Student: The target is an OsmC family peroxiredoxin from Pseudomonadota.

Target sequence: MTNFKKVFEHKQEILRNKPEKTRVEVSAQSQLVEAFRSHVKVRDFEVIVDQPANMDSTDRGPRPSEYVLAALAACHEVTYRLYADAMEIPLESIAVKVTGVSDAKGFFSLDEETPAGFSEIYGTIAIESEASDDDIERLRQAVNRHCPVLDDIRRPVSVDLKIERVQAAST

Starting minibinder: RRPRTSLFSFDVRRRGRERRIYVIVETLGGDPDEDRRFVRRVARRMRRHGMTLRELVDEWDEYLRRR

In silico complex, binder last:
């Protein structure tokens, strides 16, 4: 299995010497194609986002909120892999499952006090490692501090979305 | 609310090697004694029948939903 300590240290060196490269932008664009099914393009990848049949949709991909959970689980695995190697803590394998709880009254406007999103996300991380309990706890703390998707969920992030209307030309 | 973190570990023997499994549980609450009993039950099943880490986190998720 590839060890990522050198990748981590090389990235630190580059960013330390070229601070203009520390600003990273990623983007996604989406188009609704049928019922609630969206085709989302991210770089050269396409992702199908949908709703189940009980929403009168096509059930051909996970819901948007399920992709939030998928991103969190996968980002945890990436961050564990990277930081385990950087900290020289052995990590033979890892699996993550997360579950989110929400109250549908928020999304469907049945109660003004009920938020639309998750009220709770909980989960389990299973790790196969020869490391000591103390080393696994150090790793967990590092991942908790540095997982980008976890940070996106726990901390208010500025969101600014604008509607652009195309006006017909007047003559 | 803030999540609670619990760290459990157990050893399994597979193909002549001891392997250590850590289970990190991030949840709001729970009974530590009940969780420890569940860990022991899962460890016994993994030793007897094998289990992937993916199956392990599925079992924990089901348990967390019920408790």
């Amino acid at each position: 299995m590839t060890n990522f300590k050198k990748v981590f240290e090389h990235k630190q060196e580059i960013l330390r010497n070229k601070p203009e490269k520390t600003r990273v932008e990623v983007s996604a664009q989406s188009q609704l194609v049928e019922a609630f099914r969206s085709h989302v393009k991210v770089r050269d990848f396409e992702v199908i986002v949908d709703q189940p049949a009980n929403m009168d949709s096509t059930d051909r991909g996970p819901r948007p909120s399920e992709y939030v959970l998928a991103a969190l689980a996968a980002c945890h695995e990436v961050t564990y892999r990277l930081y385990a190697d950087a900290m020289e803590i052995p990590l033979e394998s890892i699996a993550v499952k997360v579950t989110g709880v929400s109250d549908a009254k928020g999304f469907f406007s049945l109660d003004e006090e009920t938020p639309a999103g998750f009220s709770e996300i909980y989960g389990t991380i299973a790790i196969e490692s020869e490391a000591s309990d103390d080393d696994i706890e150090r790793l967990r703390q590092a991942v908790n501090r540095h997982c980008p998707v976890l940070d996106d969920i726990r901390r208010p992030v500025s969101v600014d979305l604008k509607i652009e209307r195309v006006q017909a030309a007047s003559t | 609310r803030r999540p609670r973190t619990s760290l459990f570990s157990f050893d399994v023997r597979r193909r002549g090697r001891e392997r250590r499994i850590y289970v990190i549980v991030e949840t709001l609450g729970g009974d530590p004694d009940e969780d420890r009993r569940f860990v022991r039950r899962v460890a016994r099943r993994m030793r007897r029948h094998g289990m992937t880490l993916r199956e392990l986190v599925d079992e924990w998720d089901e348990y967390l939903r019920r408790r």

Tutor: Every structure and every effect on binding here is a computed judgment about a predicted interface, not a measurement.

Student: The first trial is E26L. Binder Glu26, on strand 2, makes a backbone hydrogen bond with target Gly123. What does leucine do there?

Tutor: It scores below the starting design, which remains our template, the best design so far. The backbone bond survives, while binder Leu56 loses contact with target Ala126. The contacts give no clear cause, though this spot may prefer a polar side chain.

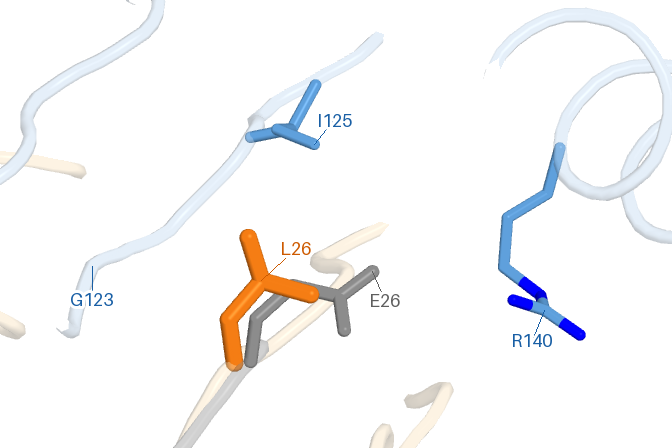
The E26L edit near target Gly123, Ile125 and Arg140, with the old side chain gray, the new one orange and target residues blue. The close-ups each come from a single predicted structure, whose polar contacts are dashed; the text follows the consensus of the predictions, so the two can differ.

Student: What about D61T? On binder helix 2, Asp61 rests against target Lys97, forms a salt bridge with it and hydrogen-bonds to Thr99.

Tutor: This also scores below the template. Thr61 still touches Lys97 and finds a hydrogen bond to target Thr124, but the salt bridge and the Thr99 bond are gone. A neutral hydroxyl is probably a poor substitute for a carboxylate beside that lysine.

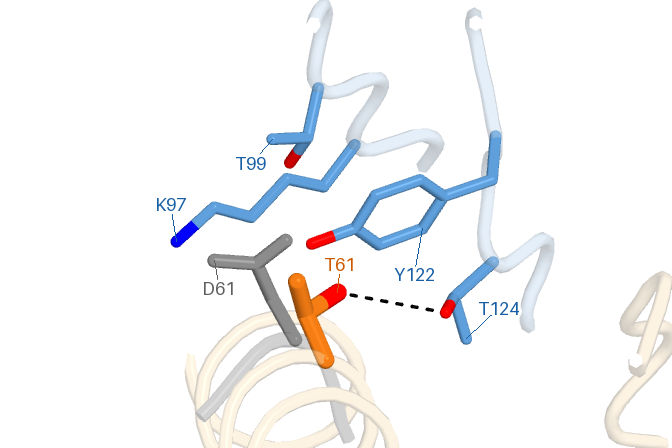
The D61T edit with target Lys97, Thr99, Tyr122 and Thr124.

Student: Next is Y22S, on strand 2. Binder Tyr22 pairs its backbone with target Ile127, lies against Asp133 and Ile136, and hydrogen-bonds to Asp133 and the backbone from Ala131 to Asp133.

Tutor: The serine version scores above the template and takes its place. Ser22 keeps only the backbone pairing, but strand 1 joins in: binder Leu7 now touches Asp133 and Ile136, and Ser9 hydrogen-bonds to Asp133. Despite its own contacts, the ring may have been keeping that strand away from the target's helix.

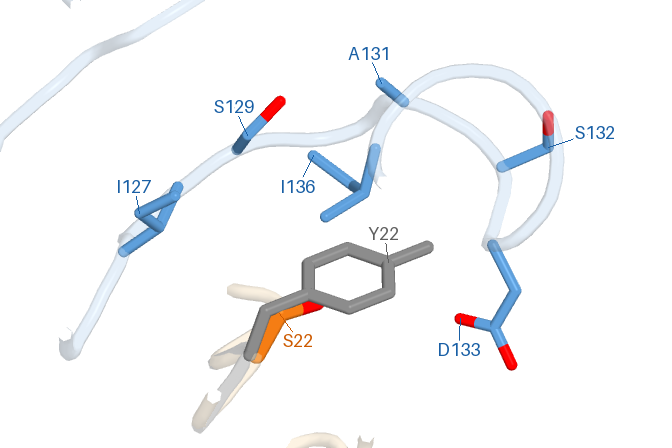
The Y22S edit with target Ile127, Ala131, Ser132, Asp133 and Ile136.

Student: Suppose we combine L7M, S22A and E26L. In the binder, Leu7 touches target Asp133 and Ile136, while Ser22 and Glu26 pair their backbones with Ile127 and Gly123.

Tutor: That scores far below the template. Met7 and Ala22 keep the old contacts, but Leu26 loses its backbone bond and only grazes target Ile121 and Gly123. Binder Ile24 also parts from target Tyr80 and Ile136. The strand pairing seems to loosen, though no single edit can be blamed.

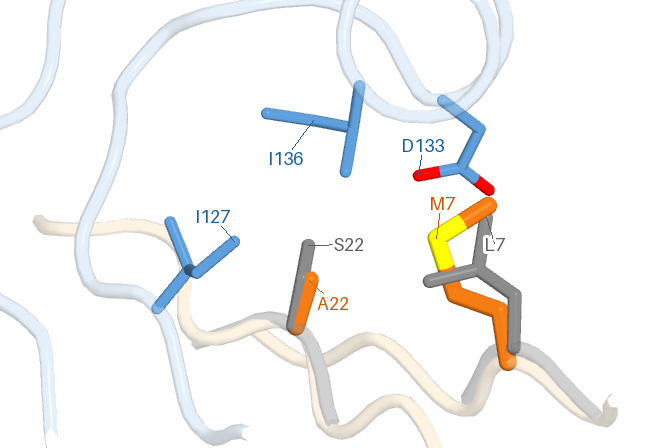
The S22A and L7M edits with target Ile127, Asp133 and Ile136.

Student: How about L28Y, V39A and M46S? Binder Leu28 sits in a loop against target Glu120, while Val39 and Met46, on helix 1, have no lasting contact with the target.

Tutor: Together they score above the template, so all three are carried forward. Tyr28 touches target Tyr122 as well as Glu120, although binder Ile24 loses Ile136. Ala39 and Ser46 stay off the interface. The aromatic contact could help, but so could changes within the binder's own fold, and this trial cannot separate them.

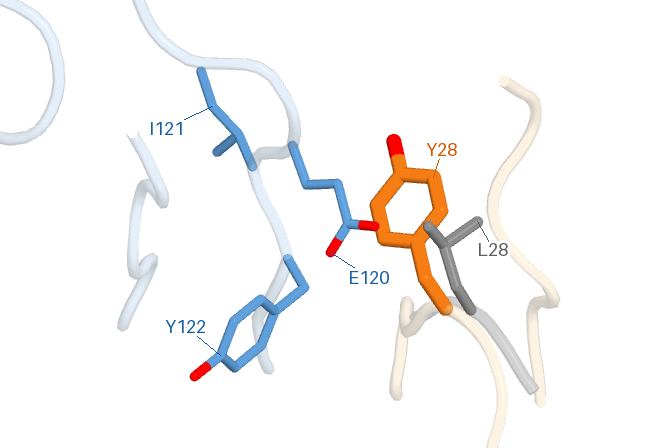
The L28Y edit with target Glu120, Ile121 and Tyr122.

Student: Now take R14L, S22A and E26L. Binder Arg14 forms a salt bridge with target Glu128. Ser22 pairs with Ile127 and by now also touches Ile136, and Glu26 pairs with Gly123.

Tutor: The combination lands far below the template. Leu14 cannot form the salt bridge and merely brushes Glu128, while Ala22 and Leu26 preserve the old contacts. The lost charge pair may contribute, but S22A and E26L also appeared together in the earlier large drop, and E26L was unfavorable alone.

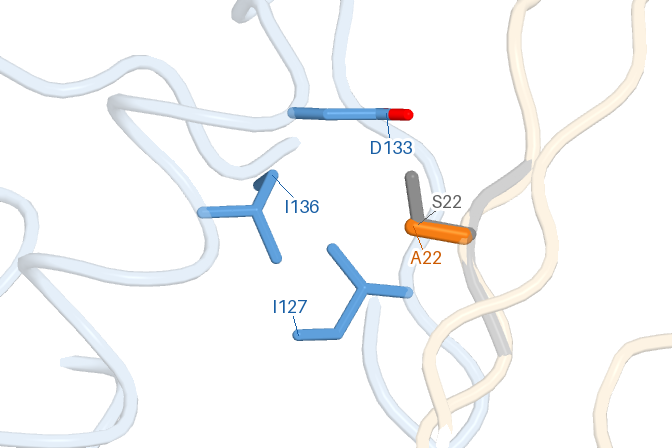
The S22A edit with target Ile127, Asp133 and Ile136.

Student: What happens with T5V, S9G and R20L? Binder Thr5 touches target Arg140, and Ser9 hydrogen-bonds to Asp133. Arg20 forms a salt bridge with Asp133 and pairs its backbone with Ser129.

Tutor: This variant scores far below the template. The prediction cannot place it reliably on the target, so there are no new contacts to trust. It removes polar partners of Asp133, and glycine tends to destabilize a strand. Either could matter, as could the valine.

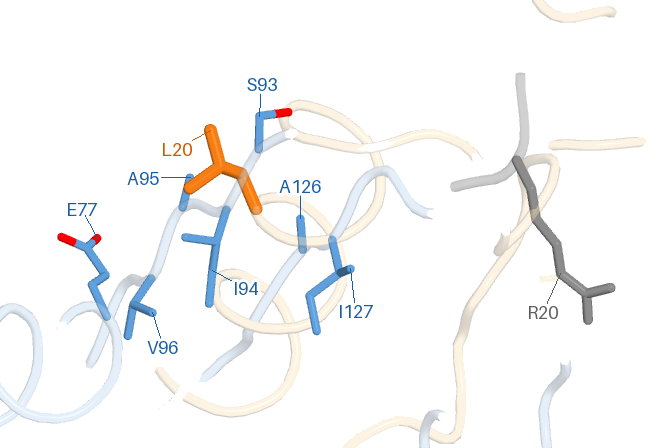
The R20L edit, with the variant laid onto the earlier design's pose, and target residues including Ser93, Ile94, Ala126 and Ile127.

Student: And P3R? Binder Pro3 lies in a loop, without any persistent target contact.

Tutor: It scores about level with the template, which we keep. Arg3 just skims target Ile121, and binder Ile24 regains Ile136. The position is probably too peripheral for a long, charged side chain to add much.

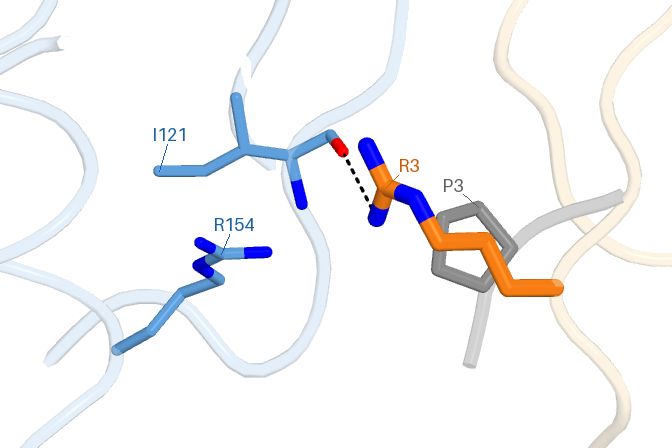
The P3R edit with target Ile121 and Arg154.

Student: Then consider S9N, where the binder's serine on strand 1 hydrogen-bonds to target Asp133.

Tutor: Asparagine scores below the template. It also hydrogen-bonds to Asp133, so the contacts don't explain the drop. The larger amide may fit less comfortably, or asparagine may suit a strand less well than serine does.

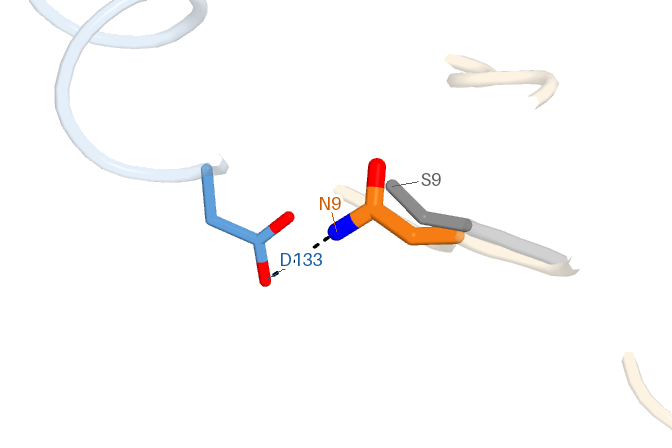
The S9N edit with target Asp133.

Student: What does E18D do? Binder Glu18, on strand 2, makes only glancing contact with target Glu130.

Tutor: The score is essentially unchanged, and the template stays. The shorter Asp18 has no consistent target contact, and elsewhere binder Arg65 is no longer close to target Lys97. A faint touch between acidic side chains presumably offered little to lose.

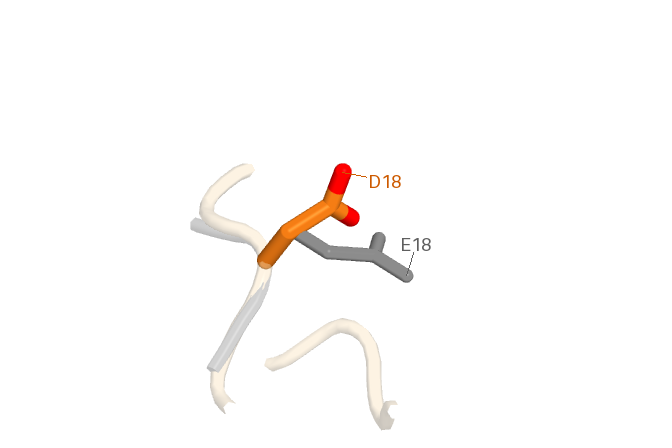
The E18D edit, with no target residue close enough to be drawn.

Student: Take I24G. In the middle of binder strand 2, Ile24 pairs its backbone with target Ile125 and nestles against Tyr80, Ile125 and Arg140.

Tutor: Glycine scores below the template. The backbone pairing remains, but all the side-chain packing disappears. Isoleucine likely serves both to cover a largely hydrophobic patch and to favor an extended strand, and glycine does neither.

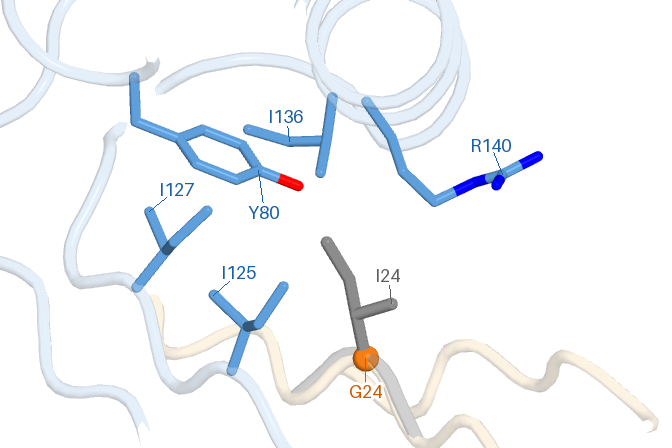
The I24G edit with target Tyr80, Ile125, Ile127, Ile136 and Arg140.

Student: How does Y28V fare? The binder's loop tyrosine lies against target Glu120 and Tyr122.

Tutor: About even with the template, so the tyrosine stays. Val28 keeps Glu120 and gives up Tyr122, while binder Ile24 picks up Ile136 again. The ring appears dispensable, which cautions against crediting it with the gain from the trial that introduced it.

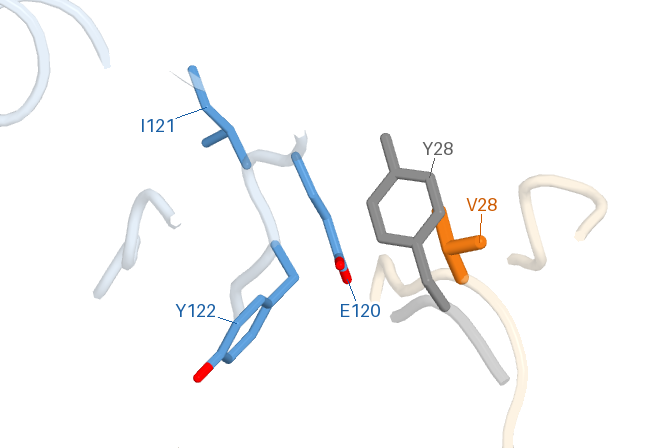
The Y28V edit with target Glu120, Ile121 and Tyr122.

Student: What about S22F, Y28P and V57L together? Binder Ser22 pairs with target Ile127 and touches Ile136, and Tyr28 meets Glu120 and Tyr122. Val57, on helix 2, sits against Ala95, Lys97, Thr124 and Ala126.

Tutor: The set scores below the template, even though the contacts spread. Phe22 adds side-chain contact with target Ile127, Ser129, Ser132 and Asp133. Leu57 adds Val96 and Ile125, binder Leu53 reaches Ala95, and Pro28 keeps the tyrosine's partners. However, binder Leu7 loses Asp133. That fits the idea that a ring at position 22 crowds strand 1, though the other edits may share the cost.

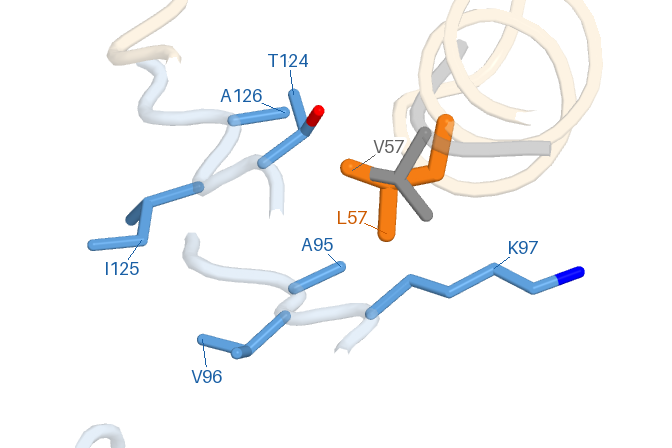
The V57L edit with target Ala95, Val96, Lys97, Thr124, Ile125 and Ala126.

Student: Now L7S, R14E and L53K. Binder Leu7 touches target Asp133 and Ile136, and Arg14 has its salt bridge to Glu128. Leu53, on helix 2, covers Ser93, Ile94, Ala126 and Ile127.

Tutor: These fall far below the template. Ser7 and Glu14 have no stable target contact. Lys53 hydrogen-bonds to target Ser93 and the Ile94 backbone, reaching Ala95 but leaving Ile127. Binder Val23 gains Thr124, while Val57 loses Thr124 and Ala126, and Tyr28 loses Tyr122. Lost hydrophobic packing, a reversed charge near Glu128 and a lysine on a mostly nonpolar patch are all plausible causes.

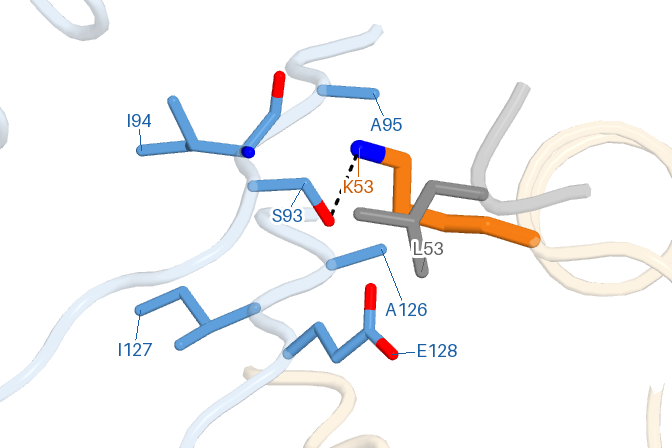
The L53K edit with target Ser93, Ile94, Ala95, Ala126, Ile127 and Glu128.

Student: What if the edit is E26S, at the binder glutamate whose backbone pairs with target Gly123?

Tutor: It scores much the same as the template, which is retained. Ser26 keeps the backbone bond, though binder Ile24 loses side-chain contact with target Ile125. Since serine is tolerated and leucine was not, polarity or fit probably matters more here than negative charge.

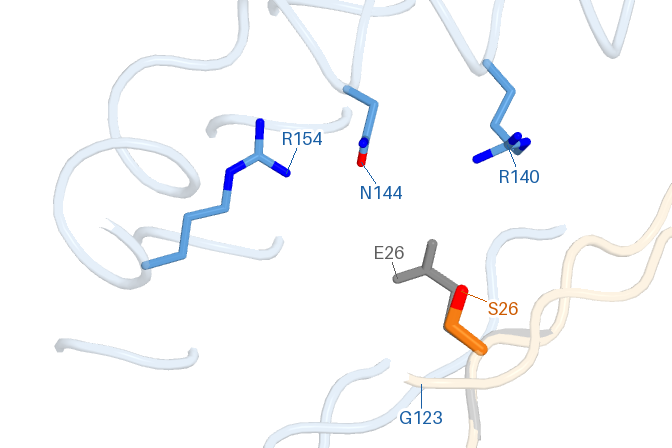
The E26S edit with target Gly123, Arg140, Asn144 and Arg154.

Student: And R65K? Binder Arg65, on helix 2, holds its positive charge close to that of target Lys97.

Tutor: There is no real change in score, so the template stands. Lys65 is no longer near Lys97 and lightly touches target Thr99 and Tyr122. Any repulsion was probably weak, as solvent can screen charges at the edge of an interface.

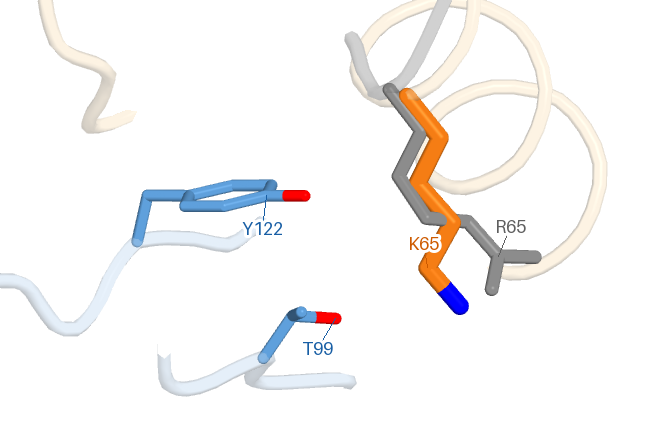
The R65K edit with target Thr99 and Tyr122.

Student: What about R19I? Binder Arg19, on strand 2, forms a salt bridge with target Glu128.

Tutor: Isoleucine scores on a par with the template and is not adopted. Ile19 leans against Glu128 without a salt bridge. Its packing and its preference for strands may compensate, or binder Arg14 may be partner enough for that glutamate.

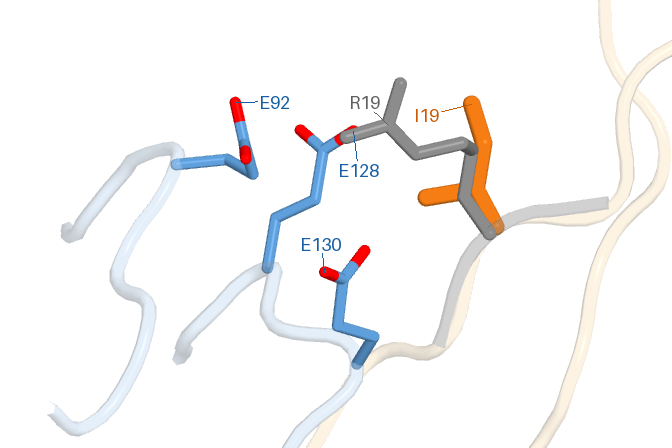
The R19I edit with target Glu92, Glu128 and Glu130.

Student: Which design is best overall?

Tutor: The one carrying Y22S, L28Y, V39A and M46S. It scores far above the starting design, and its interface is predicted with confidence.

Final sequence: RRPRTSLFSFDVRRRGRERRISVIVETYGGDPDEDRRFARRVARRSRRHGMTLRELVDEWDEYLRRR

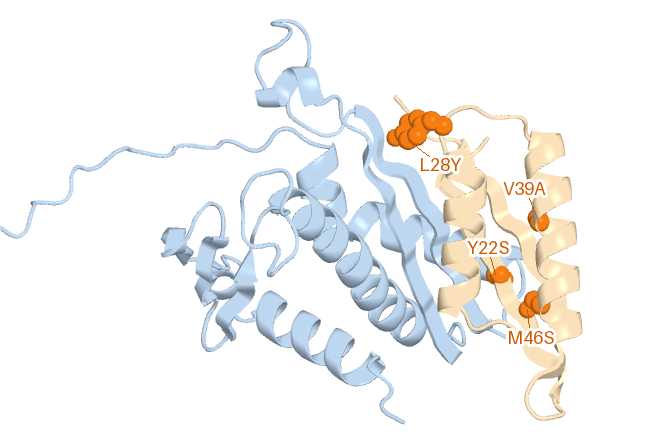
The whole final complex, with the target pale blue, the binder pale orange and side chains that differ from the start as orange spheres.

Student: So what does this target want from a binder?

Tutor: The predictions favor a strand that extends the target's sheet, with binder positions 20, 22, 24 and 26 pairing their backbones with target Ser129, Ile127, Ile125 and Gly123. Along it, they favor a hydrophobic side chain such as isoleucine at 24, a polar one at 26 and a small serine at 22. That serine seems to leave room for binder Leu7 and Ser9 to meet the target's helix around Asp133, where Arg20 adds a salt bridge.

On helix 2, the best design lays Leu53 and Val57 over the patch around target Ala126, although neither was changed alone. An acidic residue is favored at 61, facing target Lys97. Target Glu128 is met by binder Arg14 and Arg19, of which Arg19 can be replaced. Binder positions 3, 18, 28 and 65 also tolerate the single edits tried.

The predictions argue against glycine at 24, leucine at 26, asparagine at 9, threonine at 61 and probably a bulky ring at 22. They also discourage removing several salt bridges or hydrophobic contacts at once. Above all, they favor side chains that let the whole binder sit closely on the target, even when a bulkier residue would make more contacts of its own.